# Fitting a minibinder to a strand edge of KdsC

An arginine projected from an exposed β-strand at the center of this binding site, offering both a charged tip and a long aliphatic stem. Loops and a helix flanked the strand. The target was bacterial 3-deoxy-D-manno-octulosonate 8-phosphate phosphatase, KdsC, and its partner was a 64-residue minibinder. All structures and binding changes described here were predicted by computation, and none was observed experimentally.

Target sequence: MAIRSDIKLLALDIDGVMTDGGMYYTESGEEIKRFDTKDGRGIIHLQREGVQVAVLSSGFKSTLIAERCKTLGIEKYYVGTEPKLAILKQFCAELAIDLEQVAYIGDDINDREIIHAVGFSACPADAVGSIKPIVDVVLEKNGGYGCIREFIDEHLGYHF

Starting binder: GIEVRRRPSTVGPDPFFYEIYVPPAIAAQLFDVAEEDAHPVLLVATERGMAEVEARLRELEAQQ

In silico complex, binder last:
């Protein structure tokens, strides 16, 4: 598989990519989020190398997700109902980055449009079956279980 | 072991949120992962949820 060292922006879905897609609550109903620690370290180091990271989600707003993104230094963060590709184009304009220089990791049907538009696409091993044939790389690790770190290390060439 | 970091909240109504590093053995028990596949996990929780999260993690830690 070819290393894409020309990527300037890594764009990420939240549910099923940064997380395992699970909804976790205490018995009293308080939200808990579960993240992979190696993904987080990979994201921090990737940004130190000058590759921007953005987050795009069609899911529900979550204060814990917003706090996680801030802790990781992710400034381009969107959760809402606008099409992901439209928001990505806005981020790219703000960053002066072409879509060909964007890598995207997504896992579900609402990712088809953005997957077709970016220069490099991937999905976790447990992604929806209809997504796997259309991405450039199907990762070996599941969402929330190190798939982002795998992508950074094995497909962008940043072994940290 | 289990490491808890309290962070100032910049979103939502609470003054703080919590990051909890869960070492591989405890994380594997919590999420029912085979020991050979164990990995550390980061949990992020609200202040209101911390008592329950901490109680569960200490219970699993005691079983180590």
């Amino acid at each position: 598989m070819a290393i894409r060292s020309d990527i300037k922006l890594l764009a990420l879905d939240i549910d099923g990519v940064m997380t395992d897609g699970g909804m976790y609550y205490t018995e009293s109903g308080e939200e808990i989020k579960r993240f992979d620690t190696k993904d987080g370290r990979g994201i921090i180091h990737l940004q130190r190398e000058g590759v921007q990271v953005a987050v795009l989600s069609s899911g529900f707003k979550s204060t814990l997700i917003a706090e996680r993104c801030k802790t990781l230094g992710i400034e381009k963060y969107y959760v809402g109902t606008e099409p992901k590709l439209a928001i990505l184009k806005q981020f790219c304009a703000e960053l002066a980055i072409d879509l060909e220089q964007v890598a995207y990791i997504g896992d579900d049907i609402n990712d088809r449009e953005i997957i077709h538009a970016v220069g490099f696409s991937a999905c976790p091993a447990d992604a929806v079956g209809s997504i796997k044939p259309i991405v450039d790389v199907v990762l070996e690790k599941n969402g929330g279980y190190g798939c982002i770190r795998e992508f950074i290390d094995e497909h962008l060439g940043y072994h940290f | 072991g289990i490491e808890v970091r309290r962070r100032p909240s910049t979103v939502g109504p609470d003054p703080f949120f919590y990051e909890i590093y869960v070492p591989p053995a405890i994380a594997a028990q919590l999420f029912d992962v085979a020991e050979e596949d164990a990995h550390p996990v980061l949990l992020v929780a609200t202040e209101r949820g911390m008592a329950e999260v901490e109680a569960r993690l200490r219970e699993l830690e005691a079983q180590q």

At the start, the binder's third strand paired with target Lys33 and Phe35, on either side of that arginine, Arg34. Binder Phe31 rested against target Tyr24 and Arg34, the binder's second helix met the target loop from Thr26 to Ile32, and its first loop reached target Glu67. Each trial was built on the current lead, the best design so far, and compared with it. Mutations always refer to the binder and were carried forward only when they produced a new lead.

## The flanks of the interface

In trial 1, the variant with p.Arg7Tyr and p.Ala51Arg was predicted to bind more tightly than the starting design. On the binder's first strand, Arg7 had only grazed target Thr71, whereas tyrosine packed against it. Binder Phe17 also reached that threonine, and binder Glu19 gained a hydrogen bond to it and a salt bridge to target Arg68, although binder Thr10 and Thr46 lost some contacts. Position 51, on the second helix, made no stable contact before or after. A ring against the threonine's methyl group was a plausible benefit, but neither mutation was tested alone. Both entered the current lead.

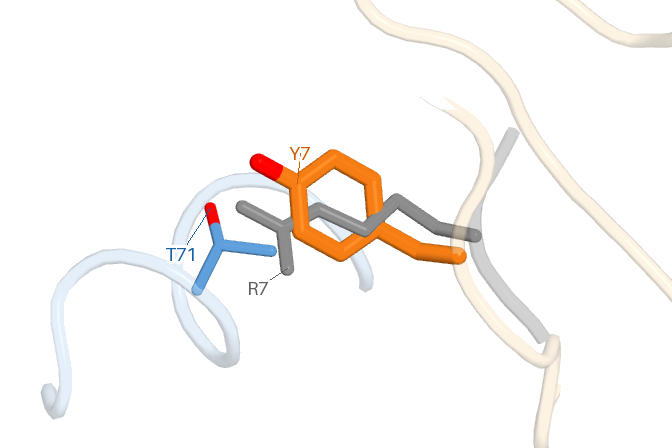
The p.Arg7Tyr site beside target Thr71, with the old side chain in gray, the new one in orange and the target in blue. Throughout, dashed lines are the polar contacts of just the one model drawn; the text follows the consensus of the predictions, so the two can differ.

Carrying p.Phe31Trp, the binder of trial 2 was impaired in predicted binding relative to the current lead. The larger ring, on the first helix, still lay against target Tyr24 and Arg34 and added a hydrogen bond to Tyr24. Elsewhere, contacts formed with target Thr37 and Glu67, but binder Tyr7 lost its packing and binder Glu19 its salt bridge. Accommodating the indole may have shifted the binder enough to outweigh the new bonds.

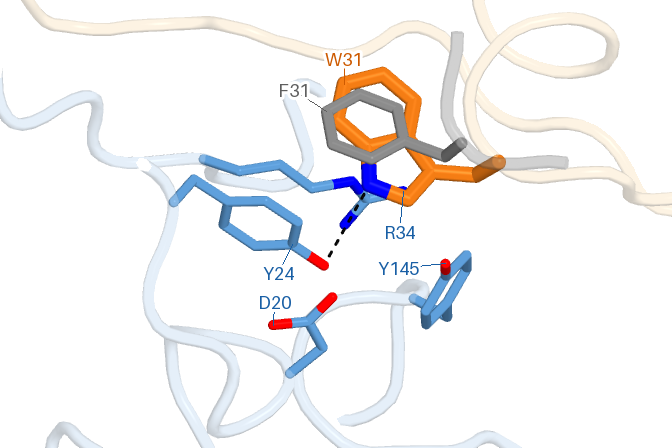
The p.Phe31Trp site with target Asp20, Tyr24, Arg34 and Tyr145.

According to the model, p.Arg48Lys in trial 3 likely had no effect on binding. Lysine, on the second helix, kept the packing against target Glu30 but lost arginine's salt bridge to it. That ion pair apparently contributed little, as is common where water competes for the charges.

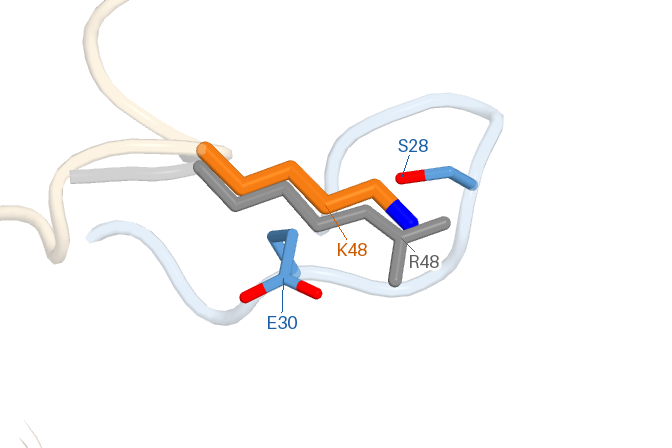
The p.Arg48Lys site with target Ser28 and Glu30.

## The paired strands and their neighbors

As for p.Leu43Ala in trial 4, the binder ended up binding far better in the prediction. Leucine had lain against target Ile32 and Arg34. Alanine instead touched target Phe35 and took over the backbone hydrogen bond to target Lys33 from binder Val44. The backbone bond to target Phe35 likewise passed from binder Leu42 to Val41, so the pairing had slipped by one residue. Binder His39 now bonded to the backbone of target Thr37, and binder Val33 reached target Tyr145.

Side chains alternate between the faces of a strand, so such a slip changes the partners of a whole segment. Removing leucine probably favored a register with more extensive backbone pairing. The mutation joined the current lead.

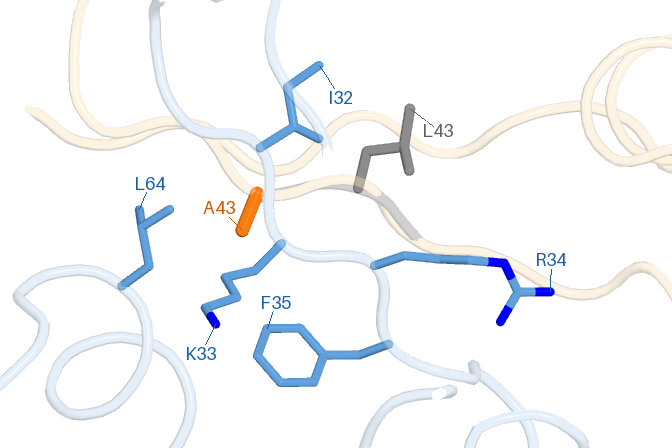
The p.Leu43Ala site with target Ile32, Lys33, Arg34, Phe35 and Leu64.

With p.Thr46Ile in trial 5, the binder's predicted hold loosened greatly. Threonine, in the loop after the third strand, had packed against target Glu30 and hydrogen-bonded to it. Isoleucine has no hydroxyl to offer a carboxylate, which may explain the loss, but the variant could not be placed reliably and its contacts remained unknown.

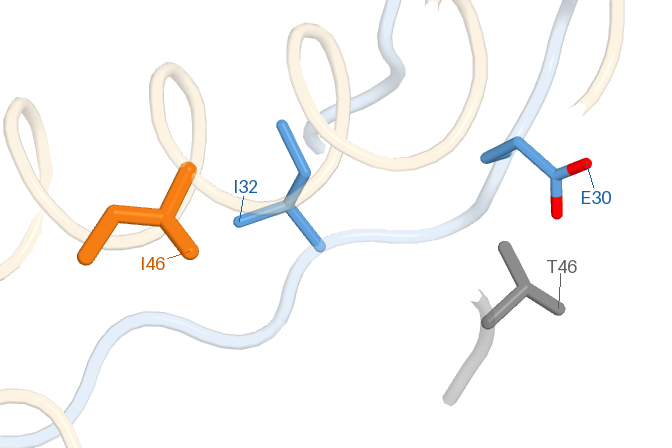
The p.Thr46Ile variant laid onto the earlier design's pose, with target Glu30 and Ile32.

In trial 6, the variant with p.Val44Asn and p.Glu52Asp was computed to bind far less tightly than the current lead. Valine on the third strand had packed against target Ile32, which the polar asparagine scarcely reached. On the second helix, aspartate kept hydrogen bonds to target Thr26 and Ser28 but lost those that the longer glutamate made to the backbone of target Glu27 and Ser28. Poorer hydrophobic packing, shorter reach or both could have been responsible.

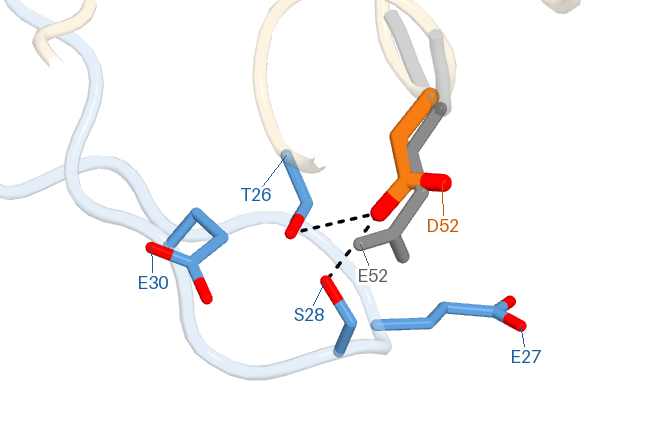
The p.Glu52Asp site with target Thr26, Glu27, Ser28 and Glu30.

Carrying p.Val41Tyr, the binder of trial 7 was severely impaired in modelled binding. This third-strand position kept its backbone bond to target Phe35 and its contact with target Thr37, but no longer packed against the Phe35 side chain. Tyrosine was probably too bulky for a space that suited an aliphatic group.

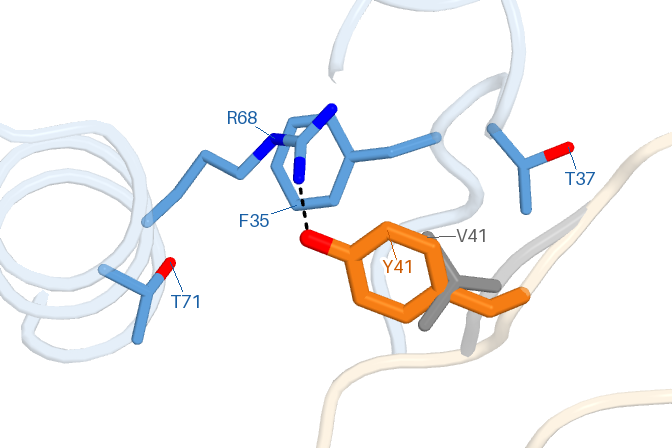
The p.Val41Tyr site with target Phe35, Thr37, Arg68 and Thr71.

From what the model said, p.Pro40Val in trial 8 likely enhanced binding. Both residues, at the start of the third strand, packed against target Arg34. Binder Glu19 gained packing against target Thr71, while binder Thr10 and His39 each lost a hydrogen bond. These contacts did not clearly explain the gain, though valine generally suits a β-strand better than proline does. The mutation was kept in the current lead.

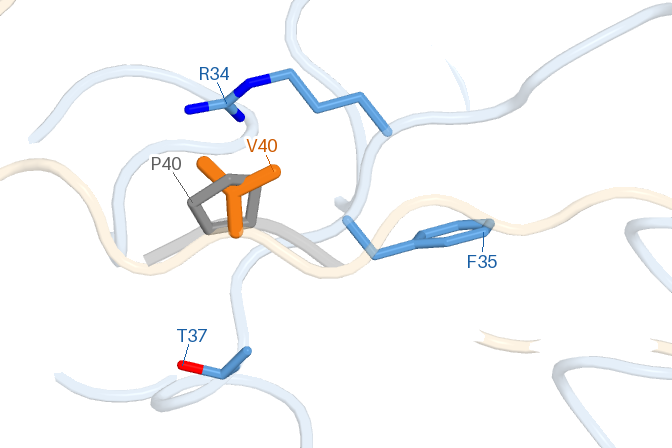
The p.Pro40Val site with target Arg34, Phe35 and Thr37.

## The binder's first helix and the adjoining loop

As for p.Phe31Gln in trial 9, the binder ended up with far worse predicted binding. Glutamine hydrogen-bonded to target Arg34 and Tyr145 but gave up the ring's packing against target Tyr24 and Arg34, and binder Val33 lost its contact with target Tyr145. Polar bonds appeared to be poor compensation for a flat hydrophobic surface.

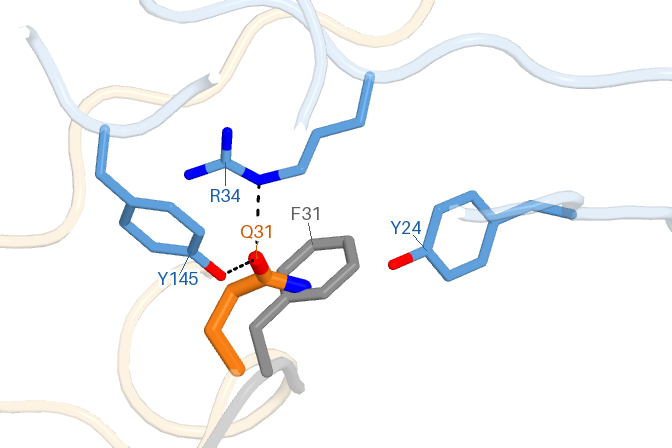
The p.Phe31Gln site with target Tyr24, Arg34 and Tyr145.

With p.Asp37Trp in trial 10, the computed hold on the target was essentially unchanged. The loop aspartate had only brushed target Tyr145, whereas tryptophan lay against target Lys141. An added contact with a flexible lysine at the periphery seemed to be worth little, and the mutation was not kept.

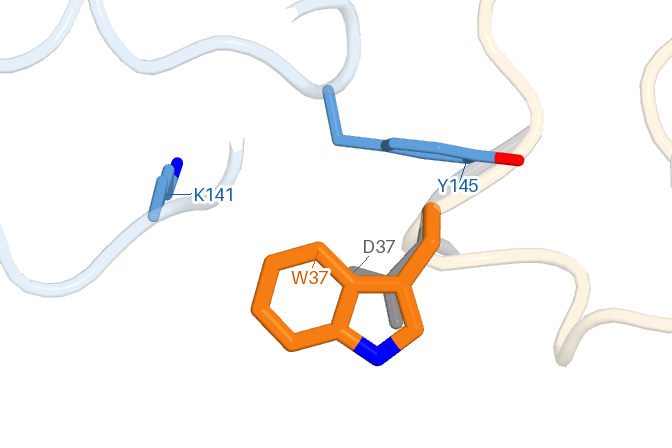
The p.Asp37Trp site with target Lys141 and Tyr145.

In trial 11, the variant with p.Gln29Arg and p.Ala43Asn was predicted to bind about as tightly as the current lead. Position 29, on the first helix, had no lasting target contact with either side chain. Asparagine preserved alanine's backbone bond to target Lys33 and its packing against target Phe35. Binder Phe17 and Glu19 lost some contacts, including the salt bridge to target Arg68, at no evident net cost.

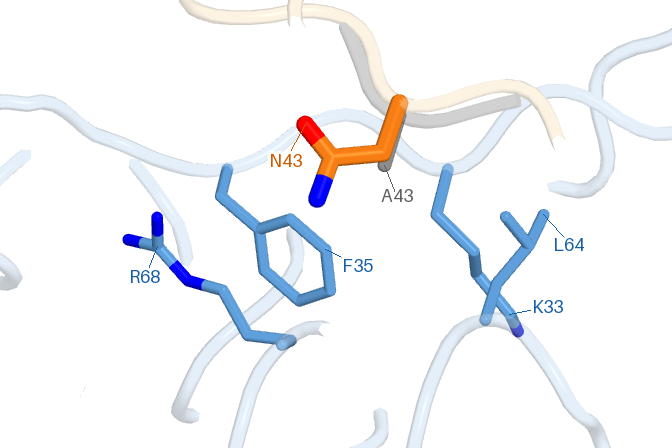
The p.Ala43Asn site with target Lys33, Phe35, Leu64 and Arg68.

Carrying p.Phe31Thr and p.Val53Ala, the binder of trial 12 was greatly impaired in predicted binding. Threonine touched target Tyr145 in place of Tyr24 and Arg34. On the second helix, alanine hardly reached target Ile32, against which valine had packed. Both mutations removed hydrophobic surface, and their shares of the loss could not be separated.

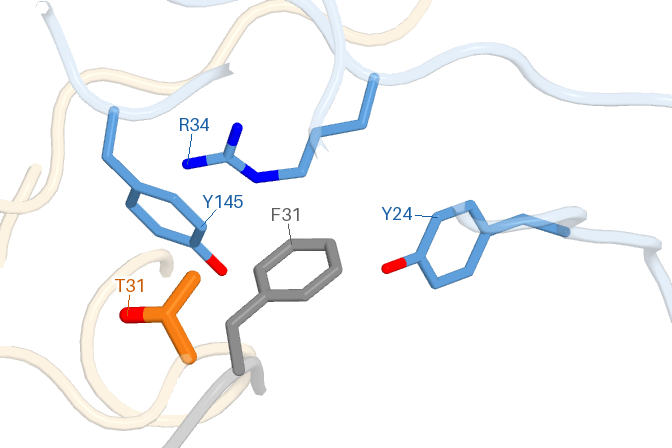
The p.Phe31Thr site with target Tyr24, Arg34 and Tyr145.

## Around target Arg68 and Arg34

According to the model, p.Glu19Arg in trial 13 likely diminished binding. Glutamate on the second strand had formed a salt bridge with target Arg68 and a hydrogen bond with target Thr71. Arginine retained only packing against that threonine, which binder Tyr7 and Phe17 both lost. A positive charge near target Arg68 may have unsettled the whole patch.

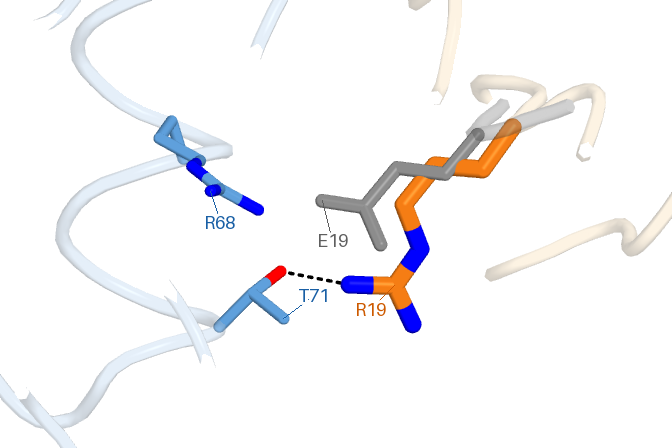
The p.Glu19Arg site with target Arg68 and Thr71.

As for p.Phe31His in trial 14, the binder was expected to end up binding far worse. Histidine packed against target Arg34 and hydrogen-bonded to it, but lost target Tyr24, while binder Val33 parted from target Tyr145. A smaller, more polar ring apparently could not stand in for phenylalanine.

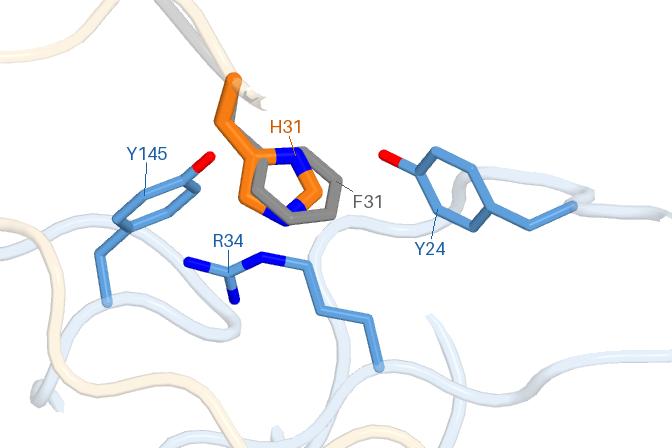
The p.Phe31His site with target Tyr24, Arg34 and Tyr145.

With p.Phe31Ser in trial 15, the modelled hold loosened. Serine hydrogen-bonded to target Arg34 and touched target Tyr145, but the ring's packing was gone, which probably accounted for the loss. The contacts did not clearly show why serine cost less than glutamine or histidine.

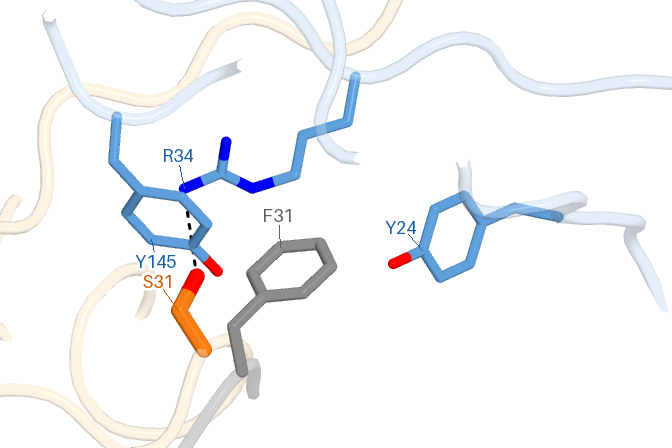
The p.Phe31Ser site with target Tyr24, Arg34 and Tyr145.

In trial 16, the variant with p.Phe31Glu and p.His39Met was predicted to bind far less tightly than the current lead. Methionine, in the loop before the third strand, kept histidine's backbone bond to target Thr37 and its packing against target Lys38. Glutamate formed a salt bridge with target Arg34 but lost target Tyr24, and binder Val33 again left target Tyr145. Earlier trials made position 31 the likelier cause, although an effect of methionine could not be excluded.

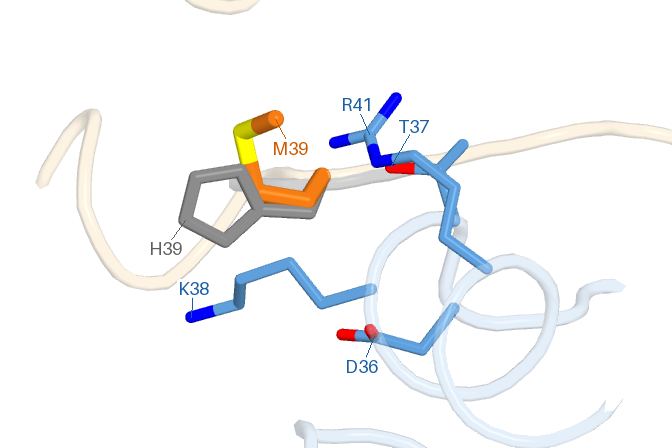
The p.His39Met site with target Asp36, Thr37, Lys38 and Arg41.

## The binder's sheet against the target's helix and strand

Carrying p.Phe17Asn and p.Val53Tyr, the binder of trial 17 was strongly impaired in computed binding. Phenylalanine on the second strand had spanned target Leu64, Glu67, Arg68 and Thr71, of which asparagine reached only Glu67. Tyrosine still packed against target Ile32, though nearby binder Arg48 lost a hydrogen bond to target Ser28. Uncovering the target helix was a plausible cause, but crowding by tyrosine could also have contributed.

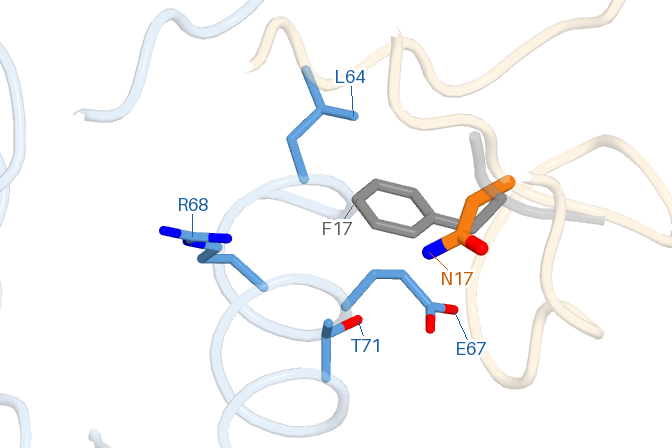
The p.Phe17Asn site with target Leu64, Glu67, Arg68 and Thr71.

From what the model said, p.Val41Leu and p.Ala43Asn in trial 18 together likely had no effect on binding. Both positions kept their backbone bonds and their packing against target Phe35. Leucine lost valine's contact with target Thr37, and binder Phe17 and Glu19 lost the same contacts as in trial 11. Set beside the tyrosine of trial 7, this suggested that position 41 depended more on target Phe35 than on Thr37.

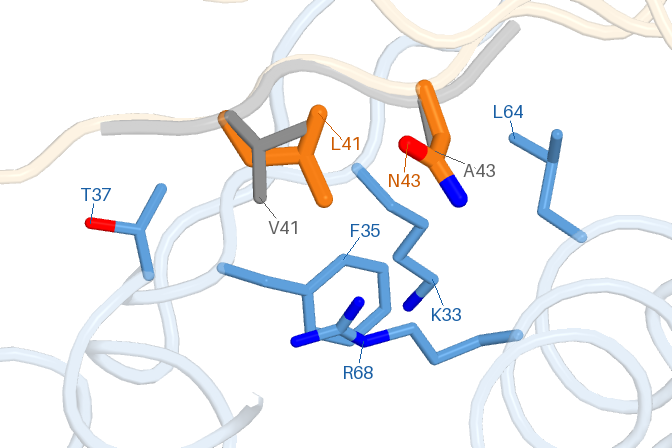
The p.Val41Leu and p.Ala43Asn sites with target Lys33, Phe35, Thr37, Leu64 and Arg68.

As for p.Ala43Asp in trial 19, the binder was predicted to bind about as well as before. Aspartate kept the backbone bond to target Lys33 and the contact with target Phe35, and only the packing of binder Glu19 against target Thr71 was lost. Tolerance of a charge suggested that, in this register, position 43 worked mainly through its backbone.

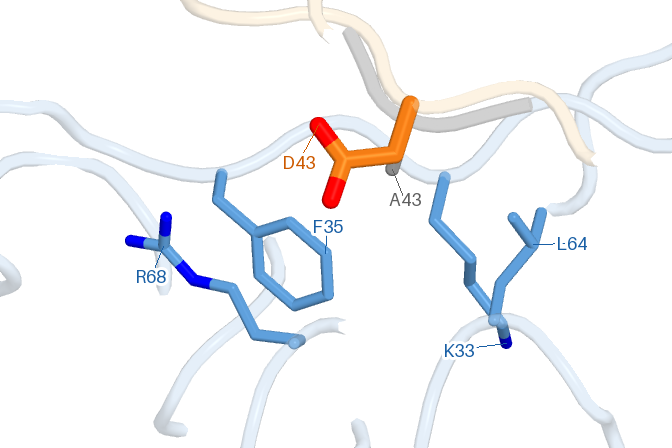
The p.Ala43Asp site with target Lys33, Phe35, Leu64 and Arg68.

## The interface as a whole

The best design was the lead established in trial 8, carrying p.Arg7Tyr, p.Pro40Val, p.Leu43Ala and p.Ala51Arg. It was predicted to bind far better than the starting design, and its interface was modelled with confidence.

Final binder: GIEVRRYPSTVGPDPFFYEIYVPPAIAAQLFDVAEEDAHVVLAVATERGMREVEARLRELEAQQ

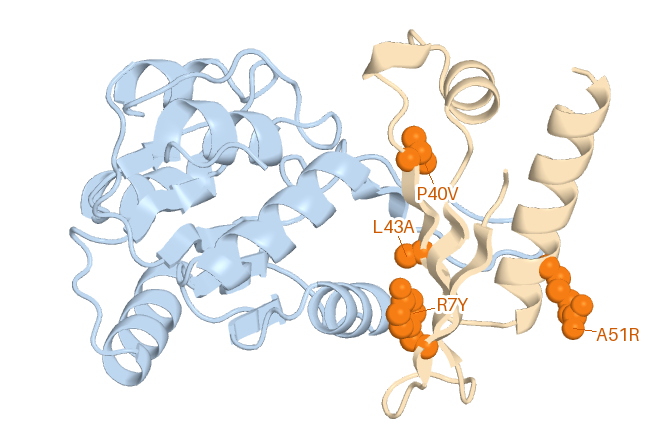
The final complex, with the target in pale blue, the binder in pale orange and the side chains that differ from the start as orange spheres.

The predictions favored a binder whose backbone at positions 39, 41 and 43 paired with target Thr37, Phe35 and Lys33. Along that strand they preferred valine to proline at 40, an aliphatic residue to tyrosine at 41, and alanine to leucine at 43, where asparagine and aspartate were also tolerated.

Around the strand, they favored binder Phe31 against target Tyr24 and Arg34 over every replacement tried, along with binder Thr46 beside target Glu30 and glutamate over arginine at binder position 19. Paired mutations gave less direct support for binder Tyr7 and Phe17 on the target helix, binder Val44 and Val53 against target Ile32, and the long reach of binder Glu52. The changes to avoid, by these predictions, were trading hydrophobic packing for polar bonds, placing oversized rings at binder positions 31 or 41, and setting a positive charge opposite target Arg68.